Biochemist: The target is the cell division protein ZapB from Candidatus Marinimicrobia.

Its sequence: MEAHNFNILESKIKQAIDEINKLKRENVELRSRINETSTSENSVTIDFDSKNKSELLQKVDEMLQVLDKI

The starting minibinder: SNLMRAARRIRAKITLTAYLSVLRNKIKRYIRIIDEPPTSDSERLKKEAGSDIIDASTDLITAARRFDVDELANIATGVRNIGKSIL

Folding the sequences together gives this model.
């Protein structure tokens, strides 16, 4: 009974660590595409969306760093 | 005890990672919409994505506070504010 619950918990923590690492790799890839984006924007709406994209990806990275440390 | 604190950290990491994965998927949908050529639906779809970001970040904030991970709750609050600005 207790050994079964411990094995389930161990499997789930391994899955969580793998998910964190996957998300970190994907976030790096998405952020590198931001760095390649041209700064020539013709619309305030496009500038607003581009700023939101950059901020959201930065905050995801920060949250992944927090999760890695706990 | 040390064992109880370790168990709590493990449960926090498992739970908060799941909430973050959901939130990240909502963020990814928003990014997909703005990266593709605009259509007549783009503004509606952006607002739907903004609402989903608000909902998922609210869930993450609540869970983070429940586990006393205030740093995560603070960052997720920033994400929710961006979601509100999309609306």
């Amino acid at each position: 009974m207790e050994a079964h619950n411990f094995n389930i918990l161990e499997s789930k923590i391994k899955q969580a660590i793998d998910e964190i690492n996957k998300l970190k790799r994907e976030n790096v890839e998405l952020r590198s595409r931001i760095n390649e984006t041209s700064t020539s924007e013709n619309s305030v709406t496009i500038d607003f969306d581009s700023k939101n994209k950059s901020e959201l990806l930065q905050k995801v990275d920060e949250m992944l760093q927090v999760l890695d440390k706990i | 005890s040390n064992l109880m604190r370790a168990a709590r950290r493990i449960r926090a990491k498992i739970t908060l990672t799941a909430y973050l994965s959901v939130l990240r998927n909502k963020i990814k949908r928003y990014i997909r919409i703005i990266d593709e050529p605009p259509t007549s639906d783009s503004e509606r779809l952006k607002k739907e994505a903004g609402s989903d970001i608000i909902d998922a970040s609210t869930d993450l904030i609540t869970a983070a506070r429940r586990f006393d991970v205030d740093e995560l709750a603070n960052i997720a609050t920033g994400v929710r504010n961006i979601g509100k600005s999309i609306l």

All structures and binding outcomes here are computed, not measured.

Does the binder with S21→T + I34→T outperform the starting design?

Structural biologist: Yes, it is predicted to. Both edits sit in the binder's first helix. T21 keeps the hydrogen bond that serine makes to target E19. T34 rests against target D49 and K53 as isoleucine does, and adds a hydrogen bond to K53. Elsewhere, binder K28 reaches target L30, and binder D35 pairs with target R33. Threonine plausibly suits the charged patch around K53, but neither edit can be credited separately. This design becomes the incumbent.

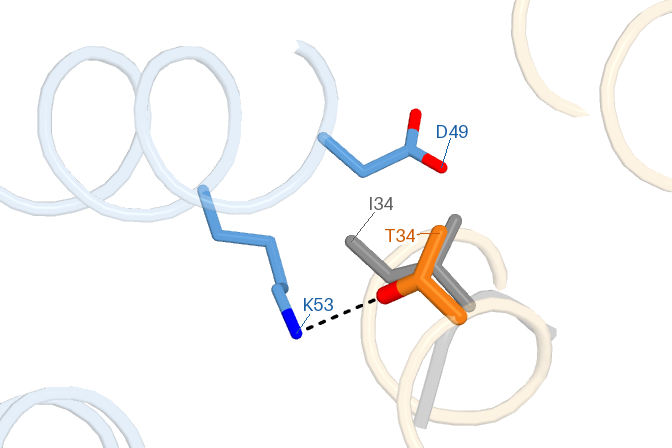
I34→T beside target D49 and K53, with the old side chain gray, the new one orange and target residues blue. Only one of the repeated predictions is pictured each time, with dashes for its possible hydrogen bonds; the description keeps to bonds found in a majority of the models.

Biochemist: Would I14→P + R66→A tighten or loosen the grip on the target?

Structural biologist: Neither, by the prediction, so the incumbent stays. In the first helix, P14 keeps isoleucine's contacts with target K12 and I13 and adds A16, while binder I10 and K13 lose touch with target I13. Position 66, in the binder's second helix, has no stable contact with the target as either residue.

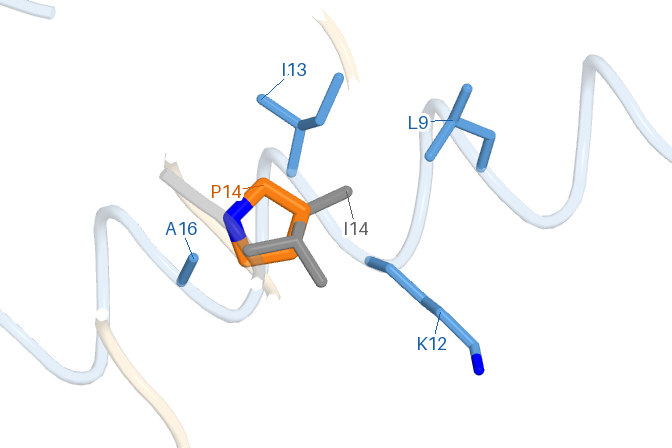
I14→P with target L9, K12, I13 and A16.

Biochemist: Is S51→K bad news for binding?

Structural biologist: It is predicted to be neither good nor bad, and is not kept. Neither serine nor lysine at this second-helix position holds on to the target, which probably explains the indifference.

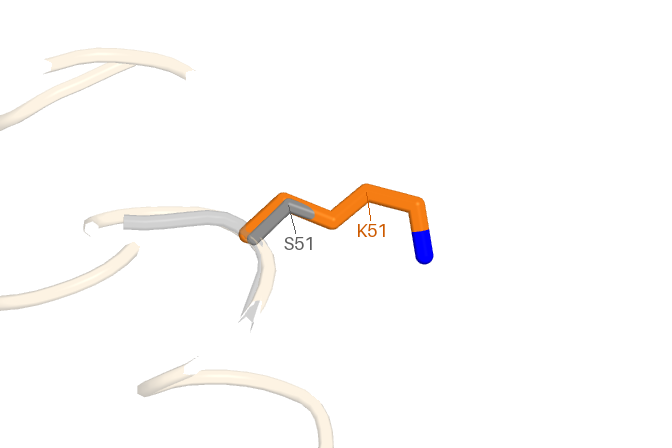
S51→K, with no target residue near enough to draw.

Biochemist: Does the I10→L variant outperform the incumbent?

Structural biologist: No, they are predicted to perform alike, so isoleucine stays. Early in the first helix, I10 lies against target L9 and I13. Leucine is similarly hydrophobic but branches differently, and here it touches only I13.

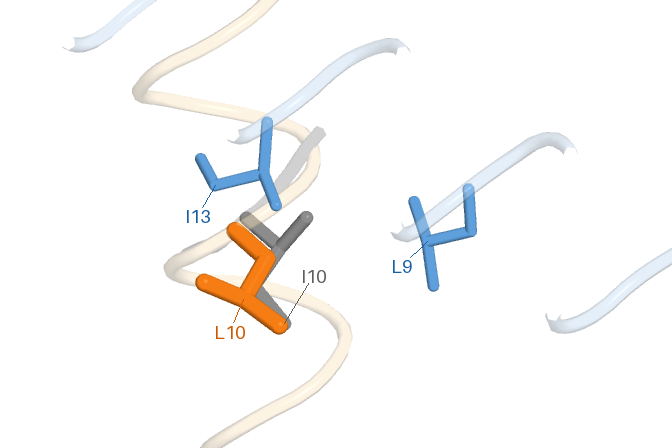
I10→L with target L9 and I13.

Biochemist: Would I14→P alone tighten or loosen the grip?

Structural biologist: Tighten it, in the prediction, and it joins the incumbent. Proline again adds target A16 to K12 and I13, while binder I10 and K13 again let go of target I13. Proline usually disturbs a helix, but its compact ring may fit this surface well. Comparison with the earlier round suggests that R66→A offsets the benefit, though the contacts don't show how.

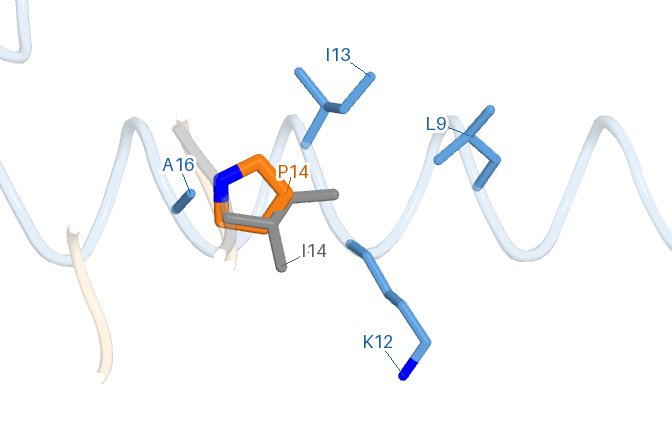
I14→P beside target L9, K12, I13 and A16.

Biochemist: Is E71→R bad news for the binder?

Structural biologist: No, predicted binding is about the same, and the incumbent stands. E71, in the third helix, leans on target V66 and forms a salt bridge with target K69. Arginine keeps the V66 contact and loses the bridge, so that charge pair appears dispensable.

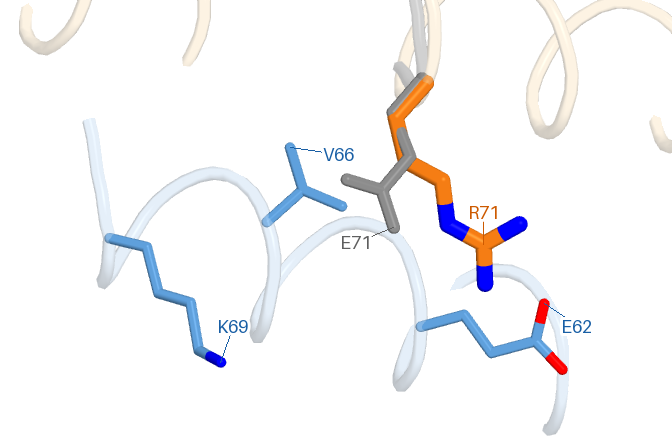
E71→R with target E62, V66 and K69.

Biochemist: Does K13→R outperform the incumbent?

Structural biologist: No, it is predicted to underperform and is dropped. Binder K13, in the first helix, lies against target I20 and I70 and hydrogen bonds to the backbone of L67, D68 and I70 at the target's C-terminal end. Arginine keeps the charge and the same partners, so the contacts don't explain the decline.

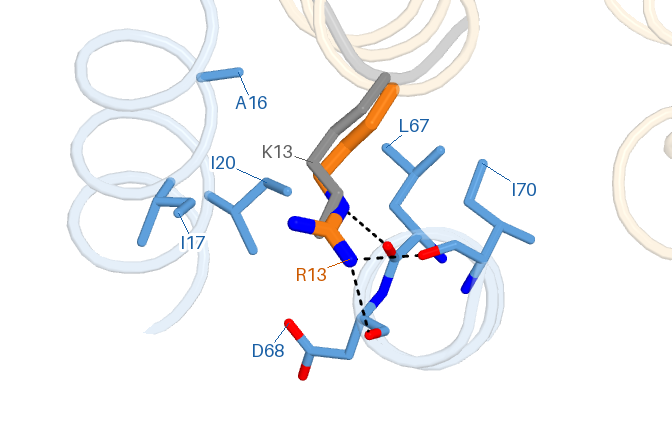
K13→R with target I20, L67, D68 and I70.

Biochemist: Would R9→H tighten or loosen the grip?

Structural biologist: Likely neither, as modelled, so arginine stays. This position is in the binder's first helix, but neither arginine nor histidine engages the target consistently. Giving up the positive charge there seems to cost nothing.

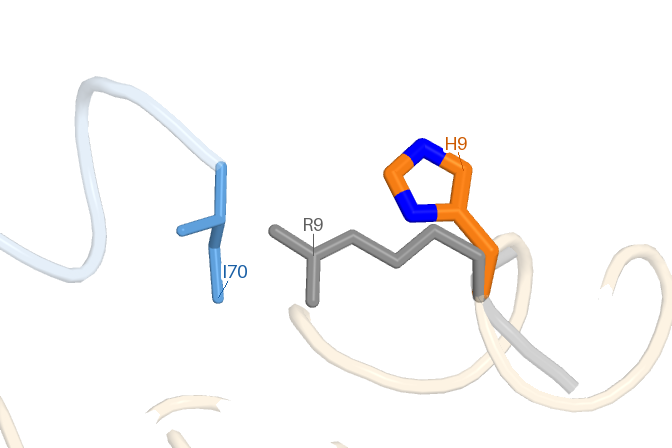
R9→H with target I70.

Biochemist: Is K13→E + L72→V bad news for binding?

Structural biologist: Yes, predicted binding is worse, so neither edit is kept. Binder E13 retains only target I20, losing I70 and the backbone hydrogen bonds. A carboxylate cannot donate to backbone carbonyls, and negative charge generally suits a helix's C-terminal end poorly. In the third helix, V72 keeps leucine's contact with target M63 and adds V66. Glutamate is a plausible cause, but this round doesn't isolate it.

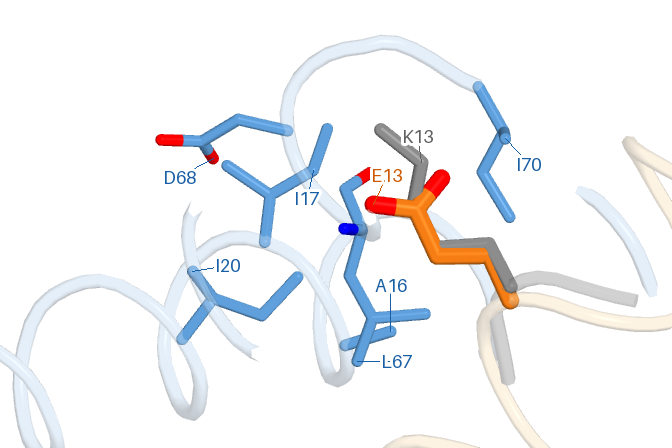
K13→E with target I20, L67, D68 and I70.

Biochemist: Does the K13→Y + I31→Q variant outperform the incumbent?

Structural biologist: No, it underperforms in the prediction and is set aside. Binder Y13 lies against target I20, L67 and I70, but of lysine's backbone hydrogen bonds it keeps only the one to L67. Farther along the first helix, I31 touches target K53 and L57, whereas the polar glutamine trades L57 for L30. The salt bridge from binder R24 to target E26 also disappears. Either edit, or both, could be responsible.

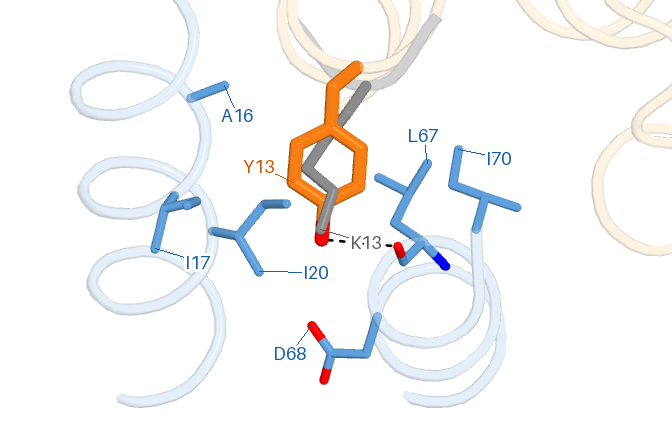
K13→Y with target I20, L67, D68 and I70.

Biochemist: Would L20→M + R24→K tighten or loosen the hold on the target?

Structural biologist: Loosen it, by the computation, and the incumbent stays. Both sit in the middle of the binder's first helix. M20 keeps leucine's hydrophobic partners, target M63, L64 and L67, and adds V60. K24 preserves arginine's contact with target L23 and its salt bridge to E26, and it gains V60 and a hydrogen bond to the L23 backbone. However, binder K13 and L16 both lose their hold on target L67. The new contacts may come at the expense of the fit nearby, though the two edits cannot be separated.

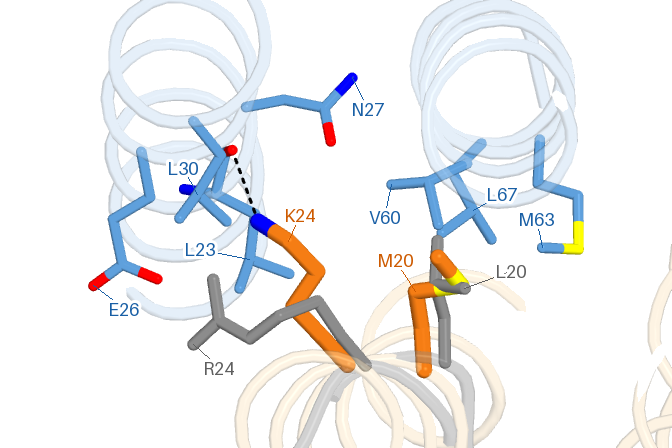
L20→M + R24→K with target L23, E26, V60, M63 and L67.

Biochemist: Is R8→K + T17→A bad news for the binder?

Structural biologist: Yes, it is expected to bind less well and is not carried forward. Both edits are in the first helix, where position 8 makes no lasting contact as arginine or lysine. Binder T17 rests on target E19 and I20, and the smaller alanine reaches only I20. That lost packing could account for the decline, but neither edit is tested alone.

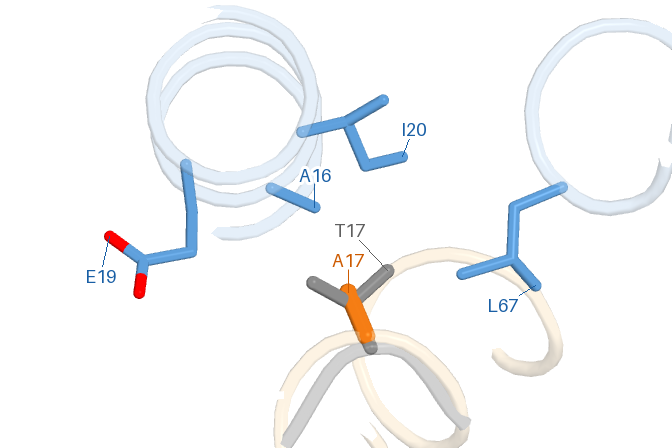
T17→A with target A16, E19, I20 and L67.

Biochemist: Does R24→W outperform the incumbent at binding?

Structural biologist: No, it is predicted to do worse, so arginine stays. Binder R24 lies along target L23 and pairs with E26, despite the like charge of target K22 nearby. Tryptophan cannot form that salt bridge, and it turns up against a different surface, target L9, I13, A16, L57 and V60. Binder K13 and T17 now meet target F6, so the whole binder appears to have shifted. Arginine may help hold it in place.

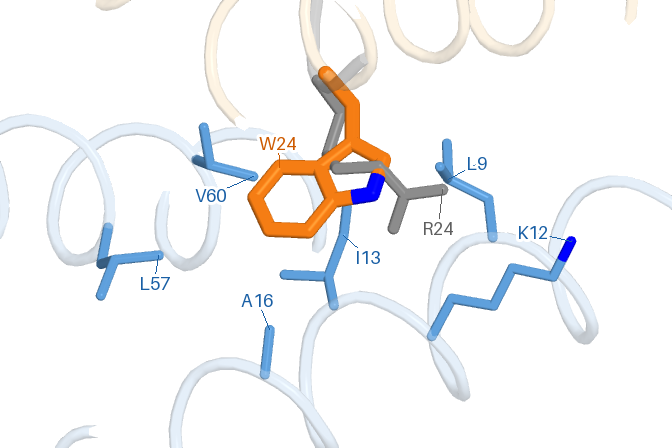
R24→W, with the old binder laid onto the new pose, near target L9, I13, A16, L57 and V60.

Biochemist: Would I10→L, on the present incumbent, tighten or loosen the grip?

Structural biologist: Tighten it, as modelled, and it joins the incumbent. With proline at binder position 14, I10 touches only target L9, while leucine reaches both L9 and I13. The same edit is neutral in the earlier round, where isoleucine already covers both. Leucine seems to restore a hydrophobic contact lost with I14→P, which illustrates how an edit's value can depend on its neighbours.

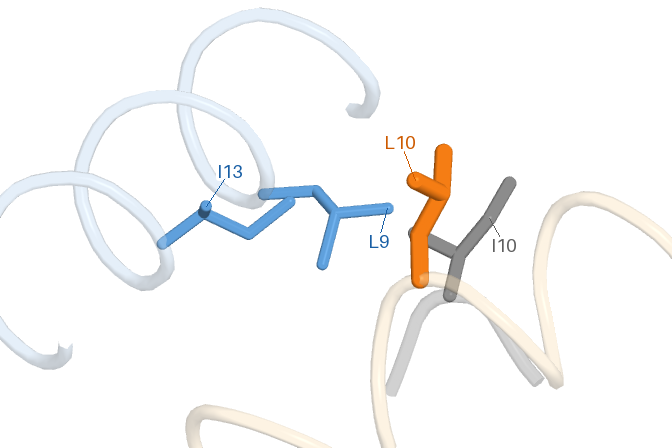
I10→L beside target L9 and I13.

Biochemist: Is E71→W bad news for binding?

Structural biologist: Yes, the prediction is worse, and glutamate stays. Tryptophan keeps the contact with target V66 and loses the salt bridge to K69. Arginine loses that bridge too without penalty, so the contacts alone don't explain this. The bulky ring may simply sit poorly where a flexible, charged side chain is tolerated.

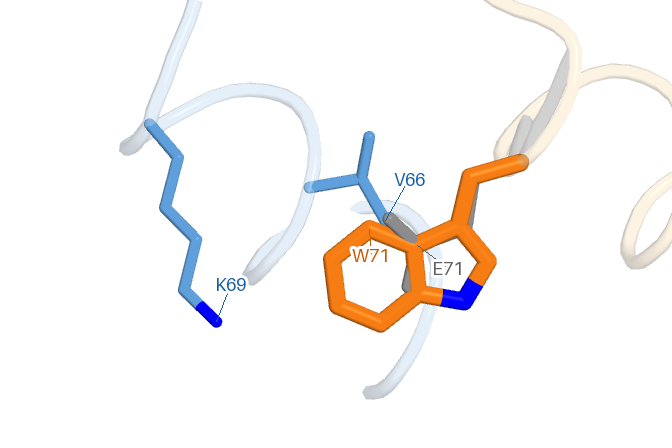
E71→W with target V66 and K69.

Biochemist: Does the Y30→D variant outperform the incumbent?

Structural biologist: No, it is predicted to underperform by a wide margin and is dropped. Y30, in the binder's first helix, hydrogen bonds to target D49 and N52 and nestles against both, as well as K53 and L56. With aspartate, the binder cannot be placed reliably on the target, so there are no new contacts to describe. Presumably the short side chain cannot replace the ring's packing, and its negative charge would be unwelcome beside D49.

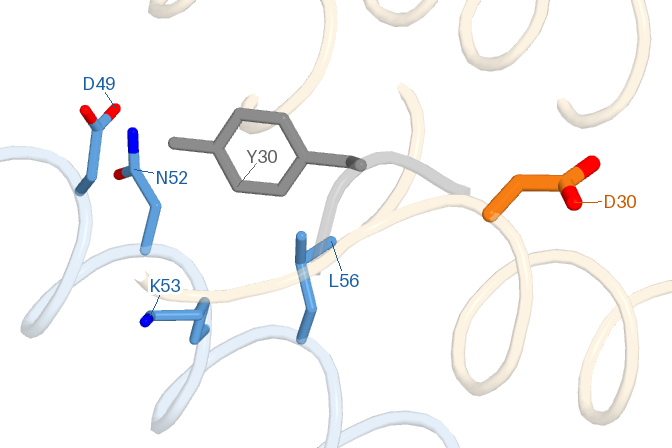
Y30→D, with the variant laid onto the earlier design's pose, near target D49, N52, K53 and L56.

Biochemist: Would L20→K tighten or loosen the grip?

Structural biologist: Loosen it greatly, in the prediction, so leucine stays. Binder L20 sits on the hydrophobic patch of target M63, L64 and L67. Lysine keeps M63 and L67 but loses L64, and contacts shift elsewhere, with binder L10 leaving target L9 and binder K13 leaving target I20. The likely cost is burying a charge among nonpolar side chains.

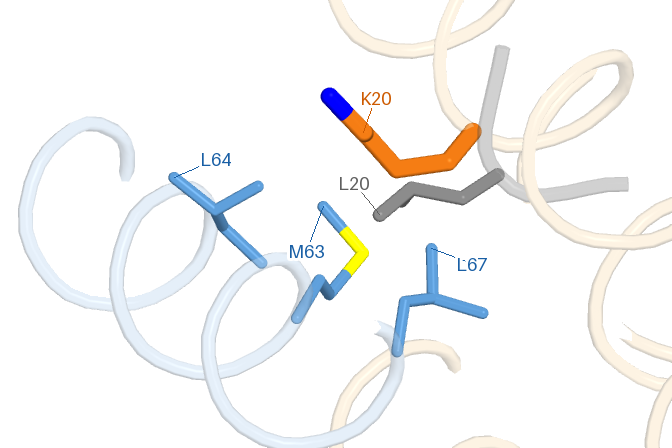
L20→K with target M63, L64 and L67.

Biochemist: Is I31→K bad news for the binder?

Structural biologist: Yes, computed binding is worse, and the edit is not kept. Lysine retains isoleucine's contacts with target K53 and L57 and adds L30, so lost partners are not the explanation. A positive charge beside K53 and against the nonpolar L57 may be unfavorable. The earlier glutamine variant is consistent with a preference for a hydrophobic residue here, though it carries a second edit.

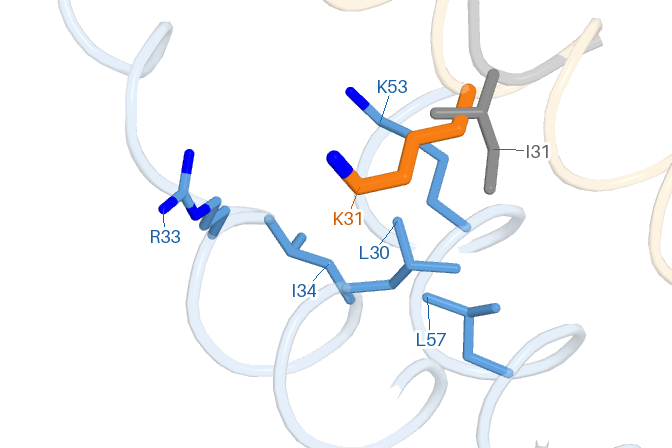
I31→K with target L30, R33, I34, K53 and L57.

Biochemist: Which design is best overall?

Structural biologist: The one carrying I10→L + I14→P + S21→T + I34→T. It is predicted to bind far better than the starting design, and its interface is modelled with confidence.

Its sequence: SNLMRAARRLRAKPTLTAYLTVLRNKIKRYIRITDEPPTSDSERLKKEAGSDIIDASTDLITAARRFDVDELANIATGVRNIGKSIL

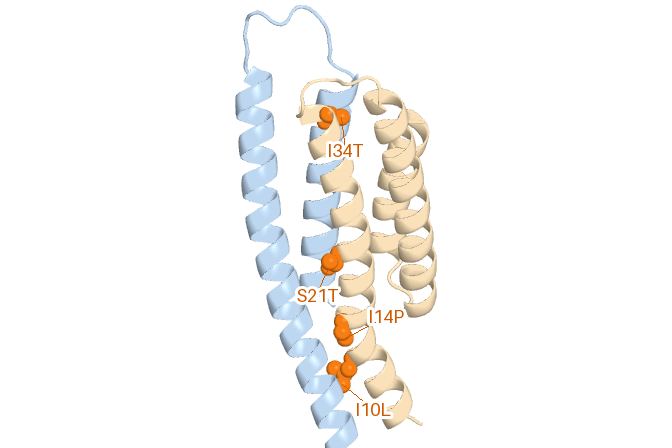
The whole final complex, with the target pale blue, the binder pale orange and the side chains that differ from the start as orange spheres.

Biochemist: What does this target want from a binder?

Structural biologist: The predictions favor a long first helix that matches the target's hydrophobic and polar patches in turn. The clearest requirements are a nonpolar side chain like leucine at binder position 20, against target M63, L64 and L67, and tyrosine at 30, offering both a ring and hydrogen bonds around target D49 and N52. They also favor lysine at 13 for the target's C-terminal backbone, arginine at 24 for target E26, and isoleucine at 31 for target L57.

Leucine at binder position 10 is favored once proline is at 14, the pair covering target L9, K12, I13 and A16. Threonines at 17, 21 and 34 appear suitable, though that evidence comes from paired edits. The binder's third helix adds hydrophobic packing through L72, I75, V79 and I82, around target K59 and M63.

Above all, the predictions argue against lysine at binder position 20 and aspartate at 30. They also disfavor lysine at 31, tryptophan at 24 or 71, and replacing K13 even with arginine. The single edits at 9 and 51, which have no stable hold on the target, make little predicted difference.